Scientist: The target is a TonB C-terminal domain-containing protein from an unclassified Sphingopyxis: MKSGAILMAGMLALMATPGAAQSLAQAPVPKGIPNTWIDIMGAPQEMQDRLIGQRRDIRFTLAVGATGRPTGCTHNGSDALGRDVGALTCEQAMRRARFTPAADAAGNPVAGQWSGRAVWCYGDSCLHR

The starting binder is a nanobody: QVQLQESGGGLVQAGGSLRLSCAASAASISSYVMGWYRQAPGKERAAAAAAASPDNTWAADSVKGRFTISRDNAKNTVYLQMNSLKPEDTAVYYCAAQDPNYIIAAYWGQGTQVTVSS

Backbone model:
């Protein structure tokens, strides 16, 4: 008798263990102050000229390796100017951003993500609306 | 919106010290990330030091140990103490106030020249 409990089908239903979820990992933490990573005046003069009277709110995401260094960057710039300043955001952040890396439940450094926001504006376009 | 005015620049010999001041008006600095940026001839402007709060500060590697940012919220003023100055520190220095949630939506001062002679 037995032994329908031996089907083990229920036992395999949990192959994804709770410990595999990212809920226990520590997120990457910026070292220093992120406001120092990107500067509009560091962009080429042509880009600065295009920003006169313009405002672009760029959201970007850094892939952060287990070393705390950025390994990739994506952004939400969608029109011609937005794509160009989004690319500059990523280029400058990839050079300058540093992190305490993400950690798993055991405290080992692992890859993670960090998201930020860069508002590209010049002069009066920097006023909130 | 916050208005910023730098002062304290000038000509100084190598090895000397200067203290820059950034007086803010029209708004309190207490909610801003305050920074000092510099632009040397032929170089891009870059952050030299920043303060998110009195206890959370940063300095670029090129000036760490020599430059110290501080802020006095009661006087609505930010300072840059610059010690052991080198000719490479010659630049226009700008004060900036930045929203902590936005990396580059900043209010800028007009700049103050620092010249370090050898």
């Amino acid at each position: 008798m037995k032994s329908g409990a031996i089907l083990m089908a229920g036992m395999l239903a949990l192959m994804a263990t709770p410990g595999a979820a990212q809920s226990l990992a520590q997120a990457p933490v910026p070292k220093g102050i992120p406001n120092t990573w990107i500067d509009i005046m560091g962009a080429p003069q042509e880009m600065q000229d295009r920003l006169i009277g313009q405002r672009r709110d760029i959201r970007f995401t850094l892939a952060v390796g287990a070393t705390g260094r950025p390994t990739g960057c994506t952004h939400n710039g969608s029109d011609a100017l937005g794509r160009d300043v989004g690319a500059l955001t990523c280029e400058q952040a990839m050079r300058r951003a540093r992190f305490t890396p993400a950690a798993d439940a055991a405290g080992n450094p692992v890859a993670g993500q960090w998201s930020g926001r860069a508002v590209w504006c010049y002069g009066d376009s920097c006023l909130h609306r | 919106q916050v208005q910023l005015q730098e002062s304290g620049g000038g000509l100084v010999q190598a090895g000397g010290s200067l203290r820059l001041s950034c007086a803010a008006s029209a708004a309190s600095i207490s909610s801003y990330v305050m920074g000092w940026y510099r632009q040397a001839p032929g170089k891009e402007r870059a952050a030299a030091a920043a303060a998110a709060s009195p206890d959370n500060t940063w300095a670029a590697d090129s000036v760490k140990g020599r430059f110290t940012i501080s802020r006095d919220n009661a006087k609505n003023t930010v300072y840059l103490q610059m010690n052991s100055l080198k000719p490479e520190d010659t630049a226009v220095y700008y004060c900036a106030a930045q929203d902590p949630n936005y990396i580059i939506a900043a209010y800028w001062g007009q700049g103050t020249q620092v010249t370090v002679s050898s």

Numbering is sequential along each chain, not by an antibody scheme. How does the binder sit?

Colleague: All structures and binding effects here are computed, not measured. CDR3 makes the central contacts: its Ile103 lies against target Pro34, Asn35, Ile38 and Phe60 and pairs backbones with target Arg117. Binder Trp58 covers target Gly32, Ile33 and Thr36, while framework Glu44 and Arg45 add salt bridges.

Scientist: In D99Y/N101W/Y102T/A105I, the original Asp99 and Tyr102 backbones hydrogen-bond to target Asn35, and Tyr102 rests on target Arg117 and Val119. How does this variant compare with the start, our reference?

Colleague: It is predicted to bind far more weakly. No reliable pose emerges, so contacts cannot explain why.

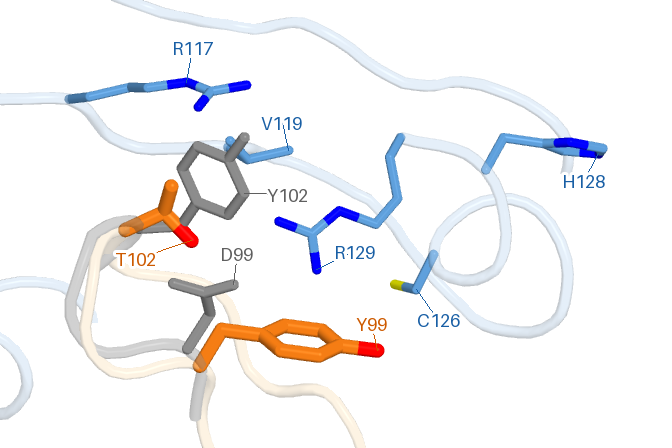
Y102T and D99Y, with old side chains gray and new ones orange, near target Arg117, Val119 and His128 in blue. Only one of the repeated predictions is pictured each time, with dashes for its possible hydrogen bonds; the text counts only contacts that most of the models share.

Scientist: Q98G/I104P/A105F replaces Gln98, on target Asn35; Ile104, on target Ile38 and Ala118 through Trp120; and Ala105, grazing target Cys121. Does it retain less affinity?

Colleague: No, it is predicted to hold more and becomes the reference. Pro104 meets target Ile38 and Ile40, and Phe105 covers target Asn35 and Thr36. The loop may fit better, though no mutation can be credited alone.

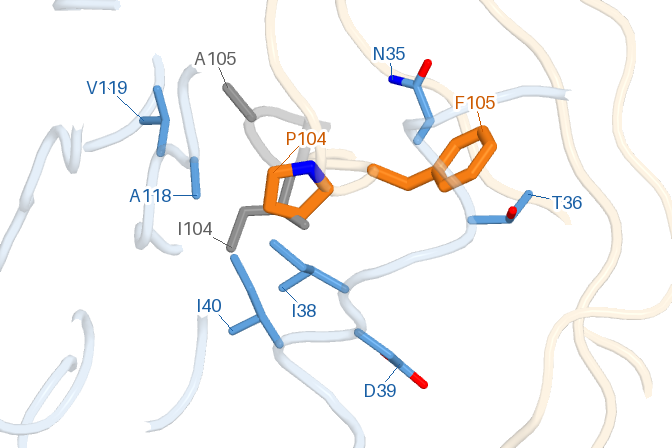
I104P and A105F near target Asn35, Thr36, Ile38 and Ile40.

Scientist: D99V/I103F changes Asp99, bonded to target Asn35, and Ile103, nestled against target Ile38 and Phe60. Should it bind worse?

Colleague: Yes, the prediction is worse. Val99 keeps the backbone bond, but Phe103 pairs with target Val119 instead of Arg117, and binder Pro104 leaves target Ile38. The larger ring may displace the loop.

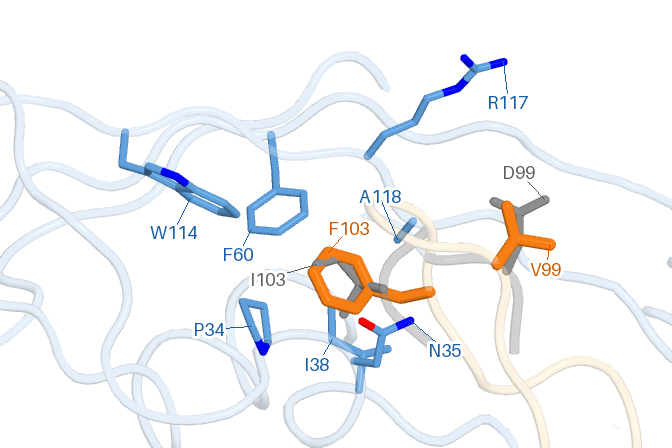
I103F and D99V near target Asn35, Ile38, Phe60 and Arg117.

Scientist: F105N removes the ring lying on target Asn35 and Thr36. How does binding compare?

Colleague: It is modelled as tighter, and this becomes the reference. Asn105 and binder Tyr37 hydrogen-bond to target Asn35, and binder Trp108 reaches target Asp39. These gains plausibly outweigh the lost ring.

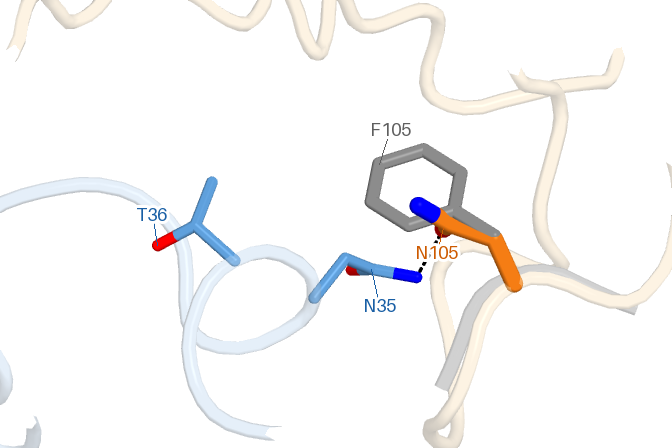
F105N near target Asn35 and Thr36.

Scientist: In S31G/N56Y/A106L, Ser31 has no lasting contact, while Asn56 and Ala106 skim target Ile33 and Cys126, respectively. Is affinity lower?

Colleague: Yes, predicted affinity falls. Tyr56 reaches target Val29 and Leu106 meets target Asn35 and Thr36, but the pose moves. The likely cost is losing hydrogen bonds from Ile103 to target Val119 and from Asn105 to target Asn35.

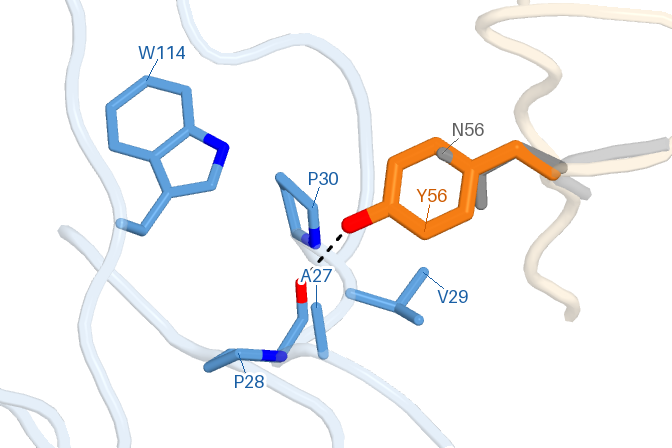
N56Y near target Val29, with the old binder laid onto the new pose.

Scientist: N56Q/D99S/Y102L/I103V includes Tyr102, on target Arg117 and Val119, and Ile103, which reaches target Pro34 and Phe60. Should it bind worse?

Colleague: Yes, it is expected to. Leu102 loses target Val119, and Val103 loses target Pro34, Phe60 and the backbone bond to Arg117. Smaller side chains probably underfill the site.

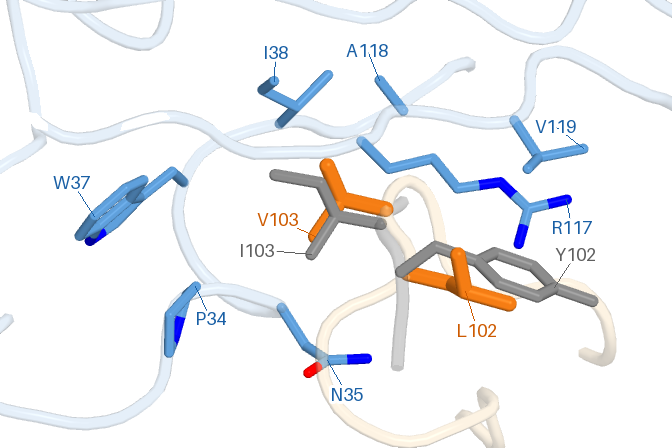
I103V and Y102L near target Pro34, Ile38, Arg117 and Val119.

Scientist: Y102P alone replaces the tyrosine whose backbone bonds to target Asn35. How does it bind?

Colleague: More weakly than the reference, by prediction. Pro102 still rests on target Arg117 and Val119, but the bond disappears. Proline has no backbone NH, which may account for the loss in this loop.

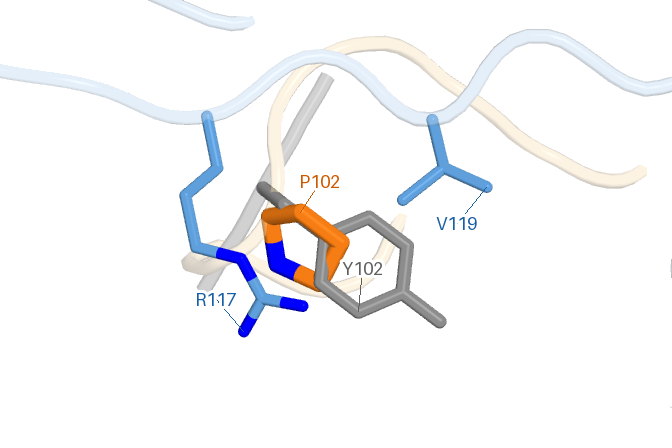
Y102P near target Arg117 and Val119.

Scientist: N56R/G98K/P104L/Y107L changes Pro104, on target Ile38, and lightly touching residues such as Gly98, beside target Asn35. Does it retain less affinity?

Colleague: Yes, far less is predicted, with no dependable pose. Losing both glycine and proline might disrupt the loop's shape, but that is conjecture.

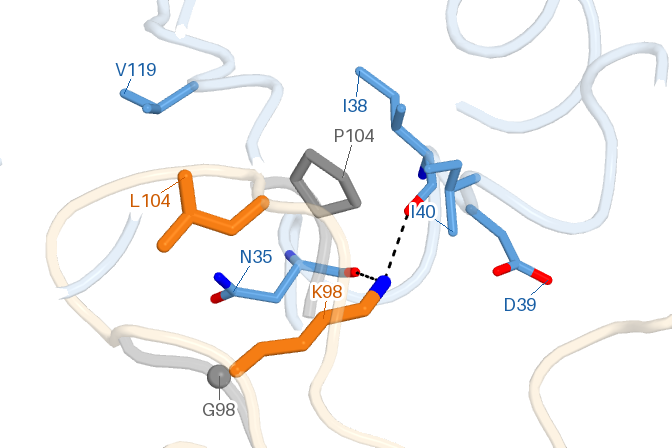
P104L and G98K near target Asn35, Ile38 and Ile40.

Scientist: P104A/N105A removes the proline against target Ile38 and the asparagine bonded to target Asn35. Should this variant bind worse?

Colleague: Yes, it is computed to bind worse. Ala104 keeps its contact, but Ala105 lacks the hydrogen bond, and Ile103 no longer pairs with target Val119. The loop may be less firmly held.

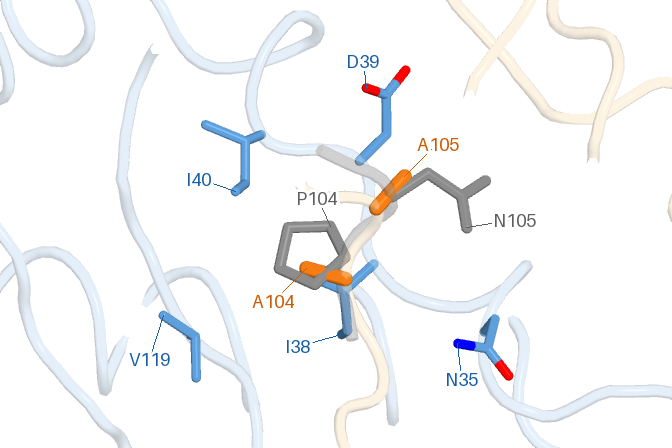
P104A and N105A near target Asn35, Ile38 and Val119.

Scientist: A51W/D99S/I103Y/A106Y alters Asp99 and puts aromatics at Ile103, against target Phe60, and at alanines brushing target Ile33 and Cys126. How does it compare?

Colleague: Predicted binding is far weaker, and its placement is uncertain. Crowding is possible, but no contacts confirm it.

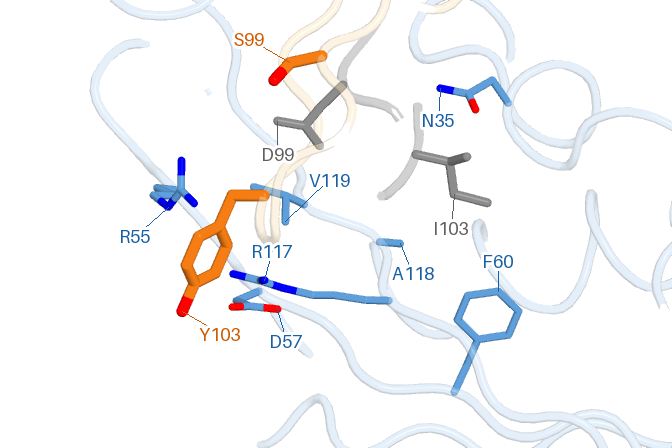
I103Y and D99S near target Asn35, Phe60 and Arg117, with the variant laid onto the earlier design's pose.

Scientist: In A50L/Y107K, Ala50 sits against target Ile33 and Tyr107 grazes target Cys126 and Leu127. Does affinity drop?

Colleague: Yes, predicted affinity drops sharply. Without a trustworthy pose, contacts cannot show which mutation is responsible.

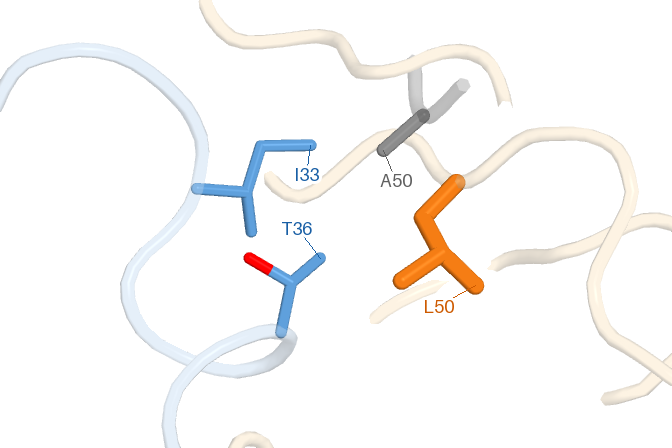
A50L near target Ile33 and Thr36.

Scientist: A106R/Y107A changes neighbours that only brush target Cys126. Should it bind worse?

Colleague: Yes, far worse in the prediction. Arg106 forms a salt bridge with target Asp39 and bonds to the target backbone at Asn35 and Ile38. However, the binder shifts, and Ile103 loses target Phe60 and its pairing with target Arg117, which probably matter more.

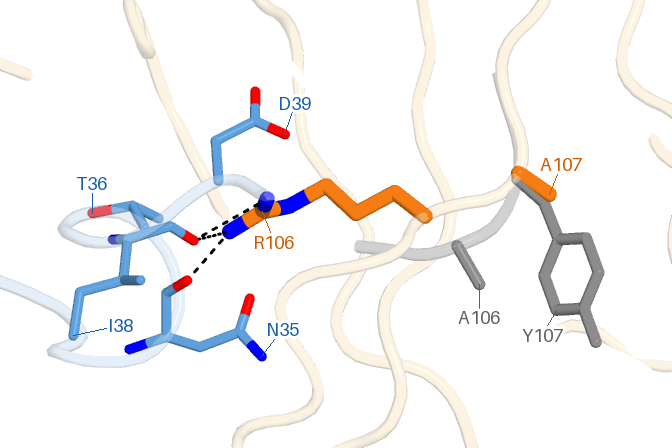
A106R and Y107A near target Asn35, Ile38 and Asp39, with the old binder laid onto the new pose.

Scientist: In S31G/D99Y/N101D/N105F, Asp99 and Asn105 bond to target Asn35, Asn101 skims target Arg117, and Ser31 has no steady partner. How does this variant bind?

Colleague: It is predicted to bind more tightly and becomes the reference. Tyr99 and Asp101 hydrogen-bond to target His128, Tyr102 bonds to target Arg55 and Arg129, and Phe105 again covers target Asn35 and Thr36. Engaging the target's tail may outweigh giving up Asn105.

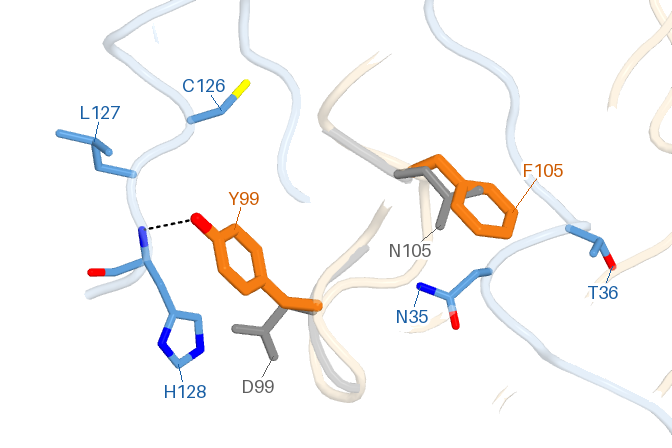
D99Y and N105F near target Asn35, Thr36 and His128.

Scientist: D101R reverses the charge of the residue bonded to target His128. Does it retain less affinity?

Colleague: Yes, computed affinity is lower. Arg101 only grazes target Arg117, and the hydrogen bonds of binder Tyr99 and Tyr102 are partly lost or redirected. A positive charge probably suits this basic patch poorly.

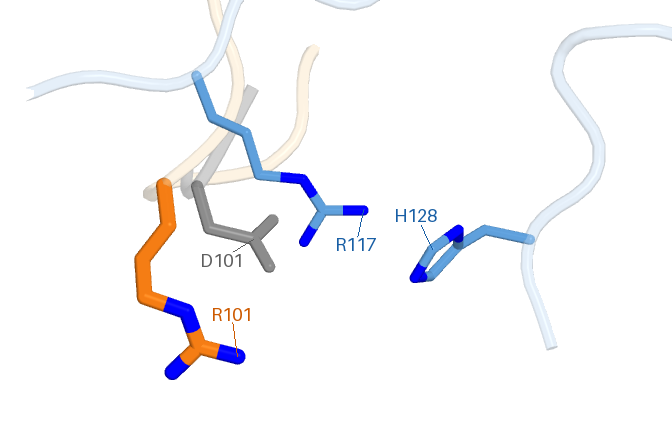
D101R near target Arg117 and His128.

Scientist: Y102P/A106L replaces Tyr102, bonded to target Asn35, Arg55 and Arg129, and Ala106, now against target Cys126. Should it bind worse?

Colleague: No, it is expected to bind better and becomes the reference. Pro102 lies along target Arg117 through Val119, and Leu106 spans target Val119 and Cys126. Bonds to target His128 go, while Asp101 forms a salt bridge with target Arg117. Since Y102P alone hurts earlier, the gain may depend on leucine's nonpolar packing or the changed surrounding loop.

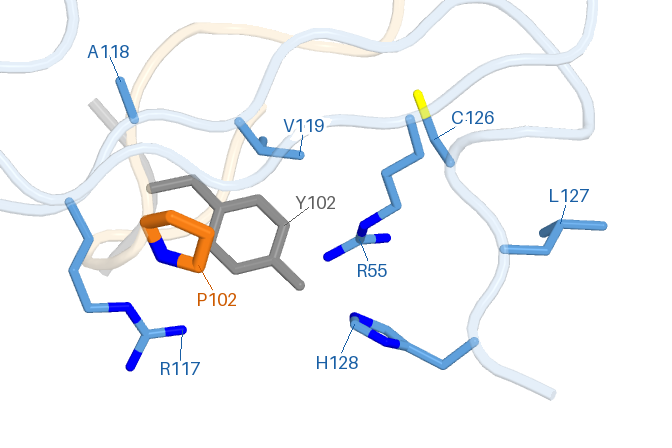
Y102P near target Arg55, Arg117, Ala118 and Val119.

Scientist: D101N/P102Y/F105A/L106A changes that salt-bridging aspartate, the proline and leucine on target Val119, and the ring over target Asn35 and Thr36. How does it compare?

Colleague: Modelled binding is far weaker. Tyr102 bonds to target Asn35 and Arg117, but the salt bridge goes and the alanines touch little or nothing. Lost packing and charge pairing probably both contribute.

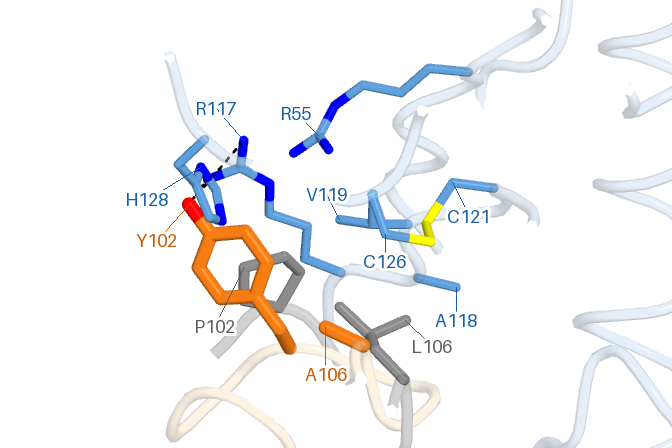
P102Y and L106A near target Arg117, Val119 and Cys126.

Scientist: In V33W/A52G/P102H/I103V, binder Val33 touches target Asn35, Ala52 skims target Ile33, Pro102 lines the target strand, and Ile103 reaches target Phe60. Is affinity lower?

Colleague: Yes, it is predicted to be far lower. Trp33 meets target Ile33 and His102 bonds to target Asn35, but Val103 misses target Phe60 and Asp101 loses its salt bridge. Those losses may explain the fall.

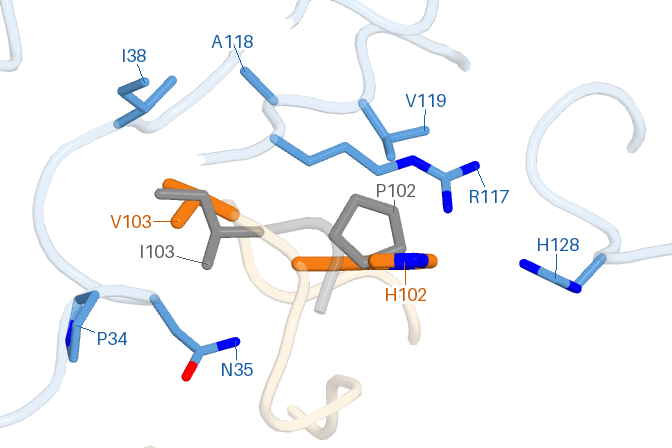
I103V and P102H near target Asn35, Ile38, Arg117 and Val119.

Scientist: A50L alone enlarges the alanine against target Ile33. Should it bind worse?

Colleague: Yes, the prediction is far worse. Leu50 still touches target Ile33, but binder Trp58 loses target Ile33 and Thr36, and binder Ala47 also loses Thr36. Leucine probably props the surfaces apart, which could explain A50L/Y107K too.

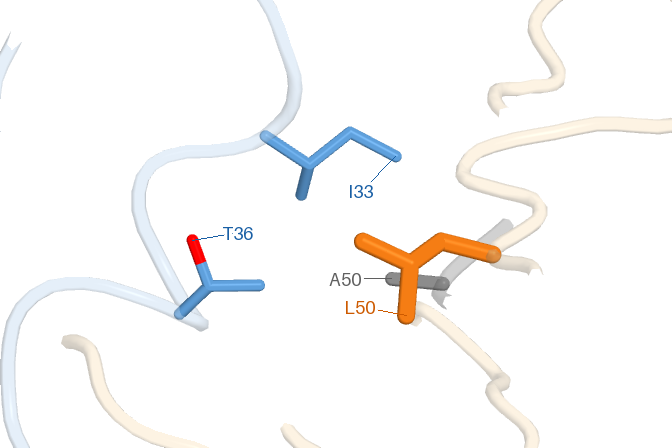
A50L beside target Ile33 and Thr36.

Scientist: Which design comes out best?

Colleague: The one carrying S31G/Q98G/D99Y/N101D/Y102P/I104P/A105F/A106L, with a confidently modelled interface and far better predicted binding than the start: QVQLQESGGGLVQAGGSLRLSCAASAASISGYVMGWYRQAPGKERAAAAAAASPDNTWAADSVKGRFTISRDNAKNTVYLQMNSLKPEDTAVYYCAAGYPDPIPFLYWGQGTQVTVSS

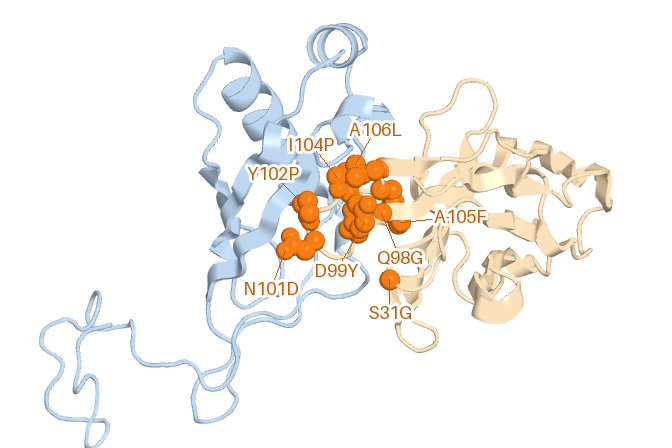
The final complex, with the target pale blue, the binder pale orange and side chains that differ from the start as orange spheres.

Scientist: What does this target want from a binder?

Colleague: The predictions favor Ile103 as the anchor, reaching target Phe60 while pairing backbones with target Arg117 and Val119. Around it, they favor nonpolar packing from binder Pro104 and, in the final loop, Pro102 with Leu106. Binder position 101 suits an acidic side chain near target Arg117. Position 105 suits one that engages target Asn35: phenylalanine serves, although asparagine wins their only direct comparison.

They also favor a small residue at binder position 50, letting Trp58 rest on target Ile33 and Thr36. They disfavor leucine there, arginine at 101 and new contacts that come with a shifted pose. Every variant resizing Ile103 also fares worse, though always alongside other mutations.